A leucine at the start of a β-strand stood out in this site on ribosome-binding factor A from Cupriavidus taiwanensis, a surface made up of strands, helices and loops.

The target sequence was: MAKKGNISSRNLRISDQIQKDLAEMIQRELRDPRLGLVTLQSVTLTPDYAHAKVYFTVLGADAAETEAILNEKAGYLHSLLFKRLHIHTVPTLHFHHDTSVEHAIEMSRLINEANATRSKDED

The starting design, a 68-residue minibinder, was: SNMYMEGNVEIGGREYSIMMEYKDREAEVDLYDYKTDELLKEFTAKIKSKSDLEEEIFKEIIKIIEKQ

Predicted complex (target, then binder):
């Protein structure tokens, strides 16, 4: 039970639910062709539930541009969360590219290699 | 902690939509046709490391697509 900060089990459950709902909403509701394949790494919800930091990585698109697009759409995504979660206060959303994840670059390489292999004459 | 991957990717001239949830060392993946939203395949995979997650999932997706 020792802990870095006293994040409640309710906070953690709501944070996980937000992360799951955002993934679905970004895929189904926010069909922006500039977005690549977005992986939501974590959601950190403030103790007062007012703000959510959403850490992500992206393949197949520019990370800085993706971050800008997601933050531009944050108000829209917030309104969708309000409809889904049925909670009294829905946190504002703040998207941050997780620069500590280097394997995301490897995944982009794998996608490009798969596409390049398909076009080779050695089929 | 849980990880969620979503988005679209073009492989072999066809666009796919991907939804993945990673929990308890297990990834659950749904693969859709991007234009029609038809579910093409569902699978699970045991993945011990989060750092291998994205690579392993994409390798499996490529196998599935190439079998079709």
């Amino acid at each position: 039970m020792a802990k870095k900060g006293n994040i409640s089990s309710r906070n953690l459950r709501i944070s996980d639910q937000i992360q799951k709902d955002l993934a679905e909403m970004i895929q189904r509701e926010l069909r922006d062709p500039r977005l690549g394949l977005v992986t939501l790494q974590s959601v950190t919800l403030t103790p007062d539930y007012a703000h959510a930091k959403v850490y992500f990585t992206v393949l197949g698109a520019d990370a800085a541009e993706t971050e800008a697009i997601l933050n531009e759409k944050a108000g829209y995504l917030h309104s969708l969360l309000f409809k889904r979660l049925h909670i009294h206060t829905v946190p504002t959303l703040h998207f941050h590219h997780d620069t500590s994840v280097e394997h995301a670059i490897e995944m982009s390489r794998l996608i490009n290699e798969a596409n390049a292999t398909r076009s080779k004459d050695e089929d | 902690s849980n990880m969620y991957m979503e988005g679209n990717v073009e492989i072999g001239g066809r666009e796919y939509s991907i939804m993945m949830e990673y929990k308890d060392r297990e990834a659950e993946v749904d693969l859709y046709d991007y234009k029609t939203d038809e579910l093409l395949k569902e699978f699970t995979a045991k993945i011990k490391s989060k750092s291998d997650l994205e690579e392993e999932i994409f390798k499996e997706i490529i196998k599935i697509i190439e079998k079709q």

That leucine was target L37, and its strand ran on through V38, T39, L40 and Q41. Structures and outcomes alike came from a model's prediction of the interface, not from measurement. Each variant was built on, and compared with, the best design so far, called the baseline.

## Variant 1: E6Y/G7Y

E6Y/G7Y placed two tyrosines in the binder's first strand, and predicted affinity stayed as poor as before. Neither the starting design nor this variant could be positioned reliably on the target, so there were no contacts to interpret. The starting design remained the baseline.

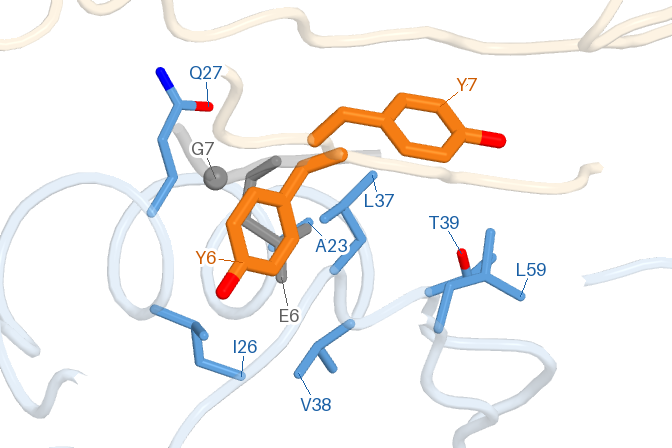
E6Y/G7Y is shown with old side chains in gray, new ones in orange, and target residues including A23, I26, Q27 and L37 in blue. Dashes in these pictures mark polar contacts in a single prediction; the text goes by what most predictions agree on, which may be fewer bonds.

## Variant 2: E6M/N8R

With E6M/N8R, also in the first strand, predicted affinity rose sharply, and both changes were kept. The binder now had a well-defined position. Its M6 lay against target A23, I26, Q27, V38 and L40, and formed a main-chain hydrogen bond with V38, as paired β-strands do. Binder R8 only grazed target P33, G36 and L37.

A flexible, nonpolar methionine probably suited this largely hydrophobic patch between helix and strand better than charged glutamate or bulky tyrosine. Neither change was tested alone, however, so the gain belonged to the pair.

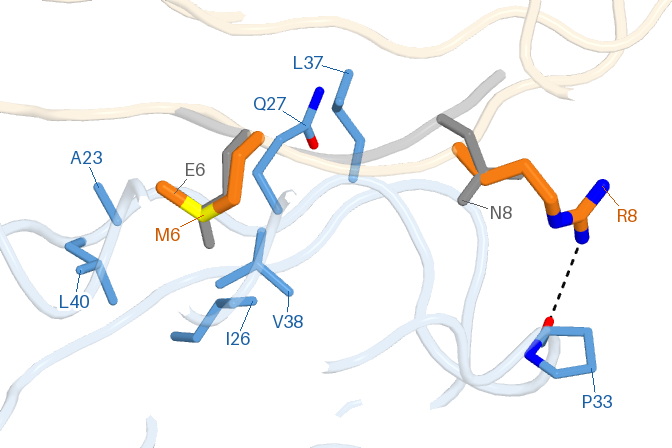
E6M/N8R is shown with target A23, I26, Q27, P33, L37, V38 and L40.

## Variant 3: Y32Q

Y32Q, in the third strand, left the modelled interface about level and was not retained. The tyrosine had only brushed target Q27 and R28, and glutamine made no lasting contact, so there was apparently little to lose. Elsewhere, binder N2 and Y4 gained hydrogen bonds to target D16, without net benefit.

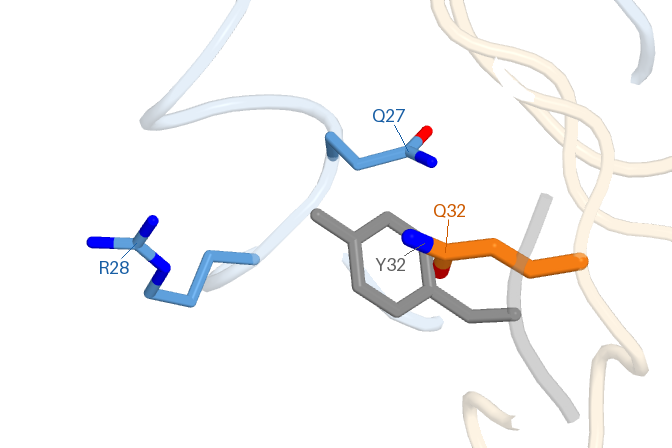
Y32Q appears beside target Q27 and R28.

## Variant 4: Y4H

The first-strand change Y4H made predicted affinity fall steeply. Binder Y4 had rested against Q19, K20 and A23 on a target helix while its backbone paired with target L40. With histidine, the binder could no longer be placed reliably. The smaller, more polar ring may have covered that helix less effectively. Tyrosine stayed.

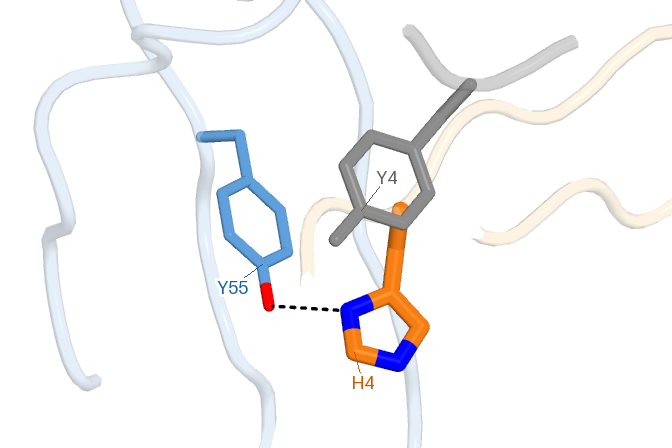
Y4H is drawn with target Y55, the old binder being superimposed on the new pose.

## Variant 5: N2Q/M6Y/Y34A/F58S

Under N2Q/M6Y/Y34A/F58S, the modelled interface deteriorated greatly, and the set was discarded. In the baseline, binder loop residues N2 and Y34 had made backbone hydrogen bonds to target Q19 and R31, respectively. Binder M6 had occupied the hydrophobic patch, and F58, on the binder's helix, had lightly touched target L37.

The variant had no dependable binding position. Tyrosine at position 6 had also accompanied that result in variant 1, hinting at a poor fit, but any of the four changes could have contributed.

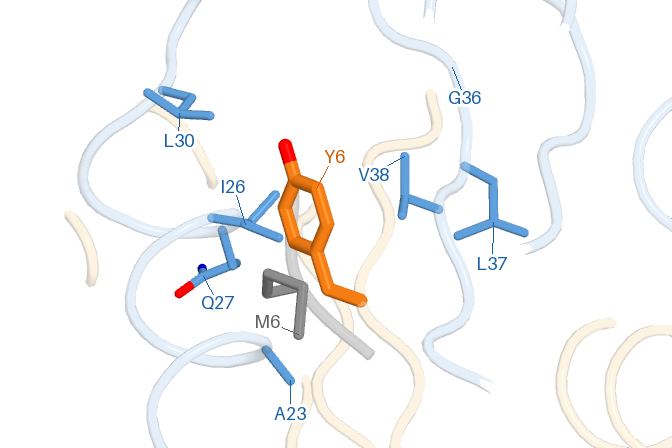
M6Y is shown among target A23, I26, Q27, L30, G36, L37 and V38.

## Variant 6: E55I

E55I, on the binder's helix, had little effect on predicted affinity. The glutamate had lacked a regular partner, whereas isoleucine met target H103, E106 and M107. Binder R8 gained main-chain hydrogen bonds with target G36 and L37, but binder M5 lost contact with target T39, and binder I18 lost its backbone bond to target Q27. Gains and losses may have cancelled, and the baseline stood.

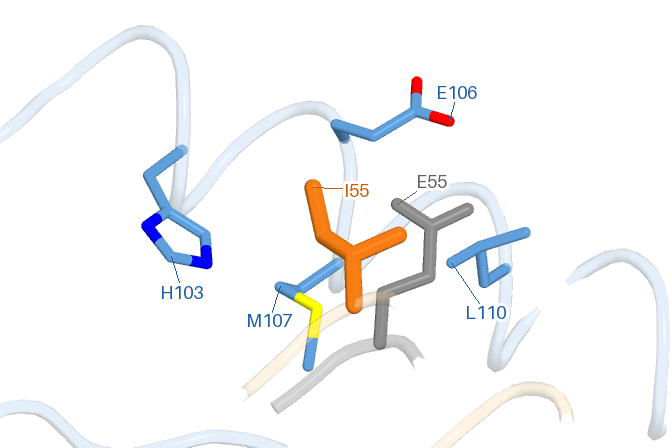
E55I appears with target H103, E106, M107 and L110.

## Variant 7: E54A

The neighboring change E54A was expected to enhance affinity and was carried forward. Glutamate had hydrogen-bonded to target T39 and T57, while alanine sat against target L59. Binder V9 also reached target L37, and binder F58 reached target L110, although binder G7 lost a backbone bond to target Q27.

Removing a long, charged side chain plausibly let the nonpolar surfaces settle together. Interface hydrogen bonds do not always repay the cost of taking a carboxylate out of water.

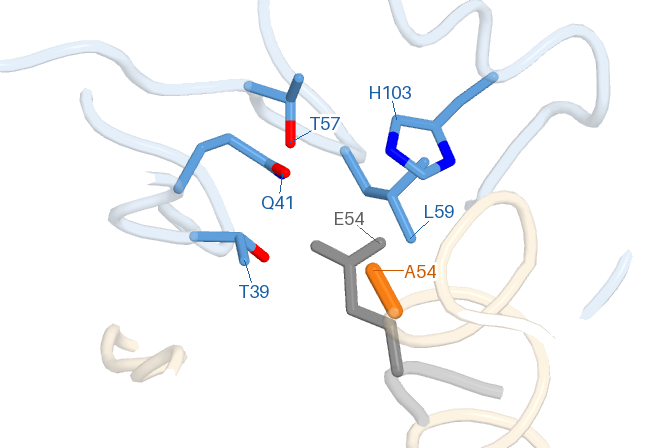
E54A is shown with target T39, Q41, T57, L59 and H103.

## Variant 8: Y4H/A54F

When Y4H/A54F was introduced, predicted affinity fell, and neither change was kept. This time H4 preserved the tyrosine's contacts and added a hydrogen bond to target Q19. Binder F54 lay against target T39 instead of target L59. The binder shifted, losing the contact of its V9 with target L37, the hydrogen bond of its S17 to target Q27, and the salt bridge of its D37 to target R28.

The larger ring at position 54 may have forced the shift, but Y4H had already been harmful alone, so the cause remained uncertain.

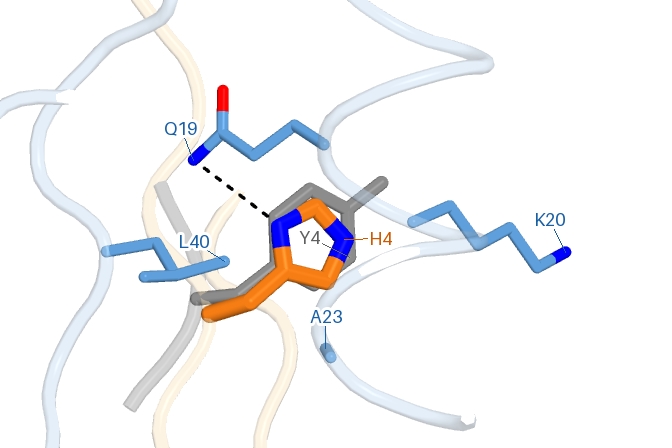
Y4H is drawn beside target Q19, K20, A23 and L40.

## Variant 9: D37Y

D37Y, in a binder loop, left predicted affinity essentially unchanged and was set aside. Aspartate's salt bridges to target R28 and R31 gave way to a tyrosine that hydrogen-bonded to target Q27 and leaned on Q27 and R28. Elsewhere, binder E55 reached target L110, but binder A54 left target L59, and binder D52 approached the like-charged target E102. The salt bridges seemed replaceable, as ion pairs near solvent often are.

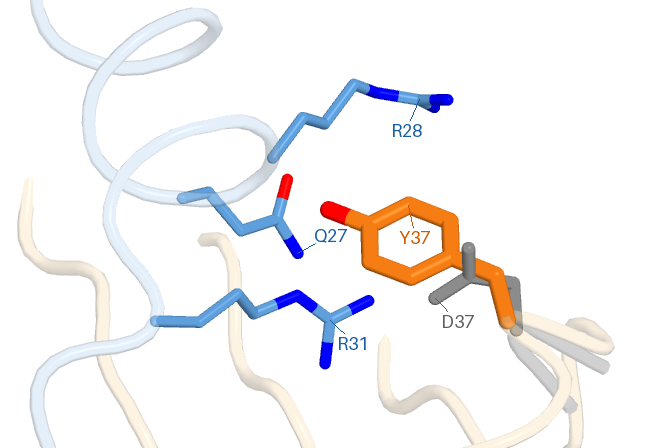
D37Y is shown with target Q27, R28 and R31.

## Variant 10: M19L/S51E/I57V/K59L

With M19L/S51E/I57V/K59L, the modelled interface improved, and all four changes entered the baseline. In the second strand, L19 covered target A23, E24 and Q27, as methionine had. Binder E51 skimmed target V101 and H103, and position 57 had no regular contact before or after. Binder K59 had touched target L110, which its leucine replacement did not do consistently here. Binder Y32 gained contact with target Q27.

These modest differences did not explain the gain, and no single change could be credited.

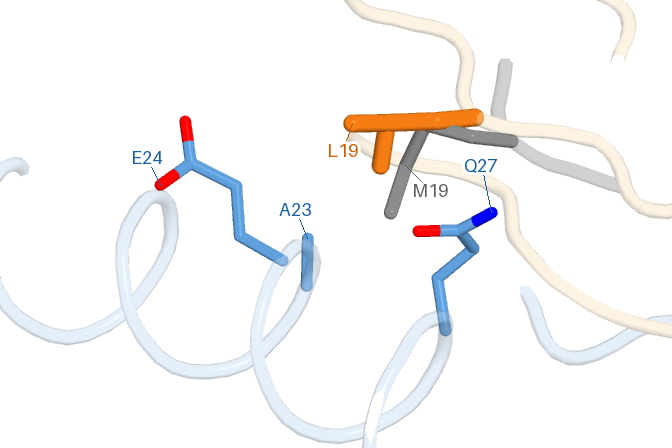
M19L appears beside target A23, E24 and Q27.

## Variant 11: K67N

K67N, near the end of the binder's helix, made no appreciable difference to predicted affinity and was not adopted. Neither side chain engaged the target consistently. New contacts elsewhere, including a hydrogen bond from binder Y32 to target R28, brought no overall advantage.

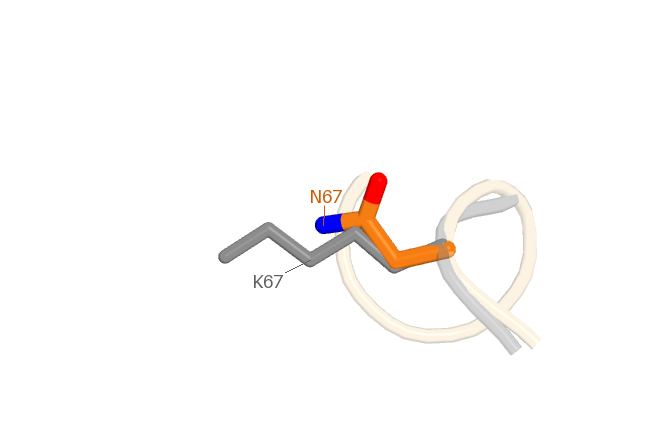
K67N is shown with the old binder overlaid on the new pose and no target residue near enough to draw.

## Variant 12: E55L

E55L was expected to reduce affinity, so glutamate was retained. By now binder E55 rested on target L59, whereas leucine contacted target M107 and L110. Binder I11 and Y16 gained hydrogen bonds to target R118, but binder L19, Y32 and D37 lost their respective contacts with target E24, Q27 and R28. As with isoleucine earlier, new contacts at position 55 seemed to come at a price elsewhere, this time a greater one.

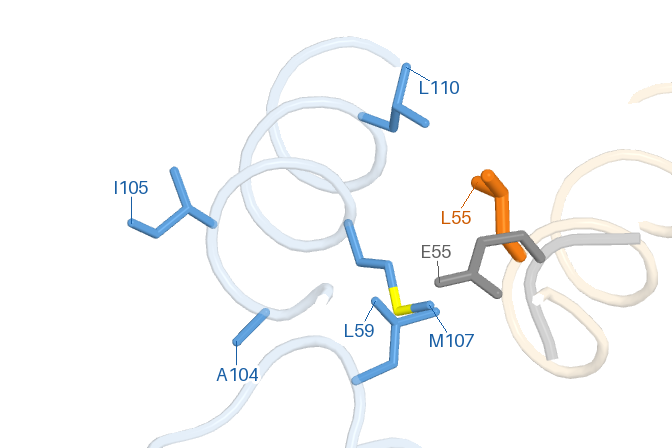
E55L is drawn with target L59, A104, I105, M107 and L110.

## Variant 13: E55W

E55W put a large aromatic ring at the same position, and the modelled interface deteriorated. Tryptophan kept the contact with target L59 and added target R109. Binder E51 and D52 reached target S108, but binder F58 parted from target I111. The ring may have disturbed the neighboring hydrophobic fit, and the change was dropped.

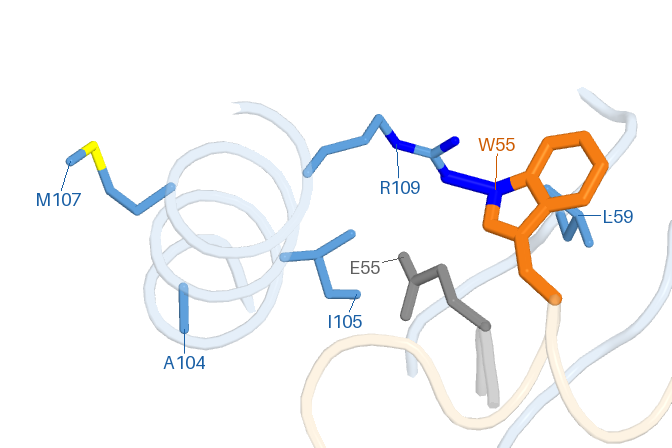
E55W is shown with target L59, A104, I105, M107 and R109.

## Variant 14: Y34L

After the loop change Y34L, predicted affinity rose slightly, and leucine was kept. Tyrosine had lain against target R31 and made a backbone hydrogen bond to it, while leucine made only glancing contact. The salt bridge from binder D37 to target R28 also disappeared. These losses did not explain the small gain, but they suggested that neither arginine needed to be held closely.

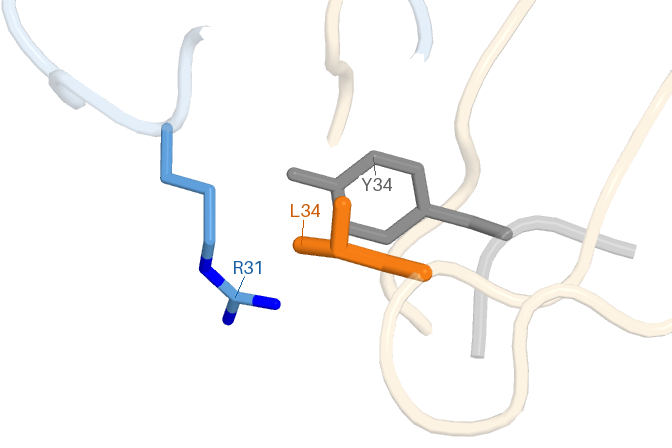
Y34L appears beside target R31.

## Variant 15: D37E/L53F

D37E/L53F altered a loop and the helix, and predicted affinity fell. Binder D37 had only grazed target R28, whereas the longer E37 formed a salt bridge with target R31. Binder F53 reached target M107, where leucine had lacked a partner. Despite further gains elsewhere, binder M5 lost target L37 and T39, and binder V9 also lost L37. Loosening the fit along the target strand probably outweighed the additions, though the two changes were not separated. Neither was kept.

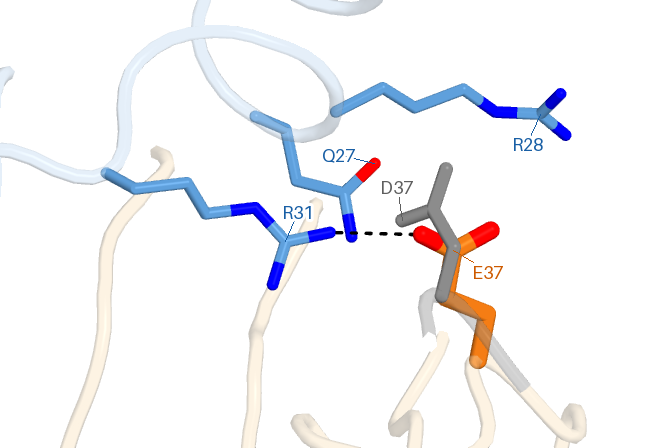
D37E is shown with target Q27, R28 and R31.

## The final design

The best design was variant 14, which carried E6M/N8R/M19L/Y34L/S51E/E54A/I57V/K59L. Its interface was confidently modelled, and its predicted affinity was far above that of the starting design.

Its sequence was: SNMYMMGRVEIGGREYSILMEYKDREAEVDLYDLKTDELLKEFTAKIKSKEDLAEEVFLEIIKIIEKQ

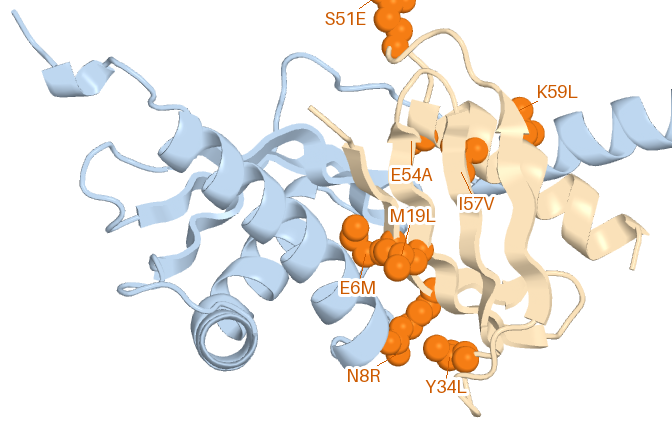
The whole final complex is shown with the target in pale blue, the binder in pale orange, and side chains that differ from the start as orange spheres.

## What the target wanted

The predictions favored a binder strand pairing with target L40 and V38 through the backbone of positions 4 and 6. Tyrosine at 4 covered target Q19, K20 and A23, while flexible, nonpolar methionine at 6 lay between helix and strand. Beside them, binder S17, L19 and Y32 met target Q27.

Hydrophobic binder residues M5, V9, I18 and F58 gathered around target L37. On the binder's helix, F58, L59 and I62 covered the target surface formed by M107, L110, I111 and A114, and binder E66 formed a salt bridge with target R118. A small alanine was preferred at binder position 54.

The predictions disfavored histidine at binder position 4, leucine or tryptophan at 55 and, less certainly because they came with other changes, aromatic rings at 6, 53 and 54. Salt bridges to target R28 and R31 appeared dispensable. Overall, the predictions favored preserving the paired strand and the hydrophobic cover over target L37 above adding contacts around them.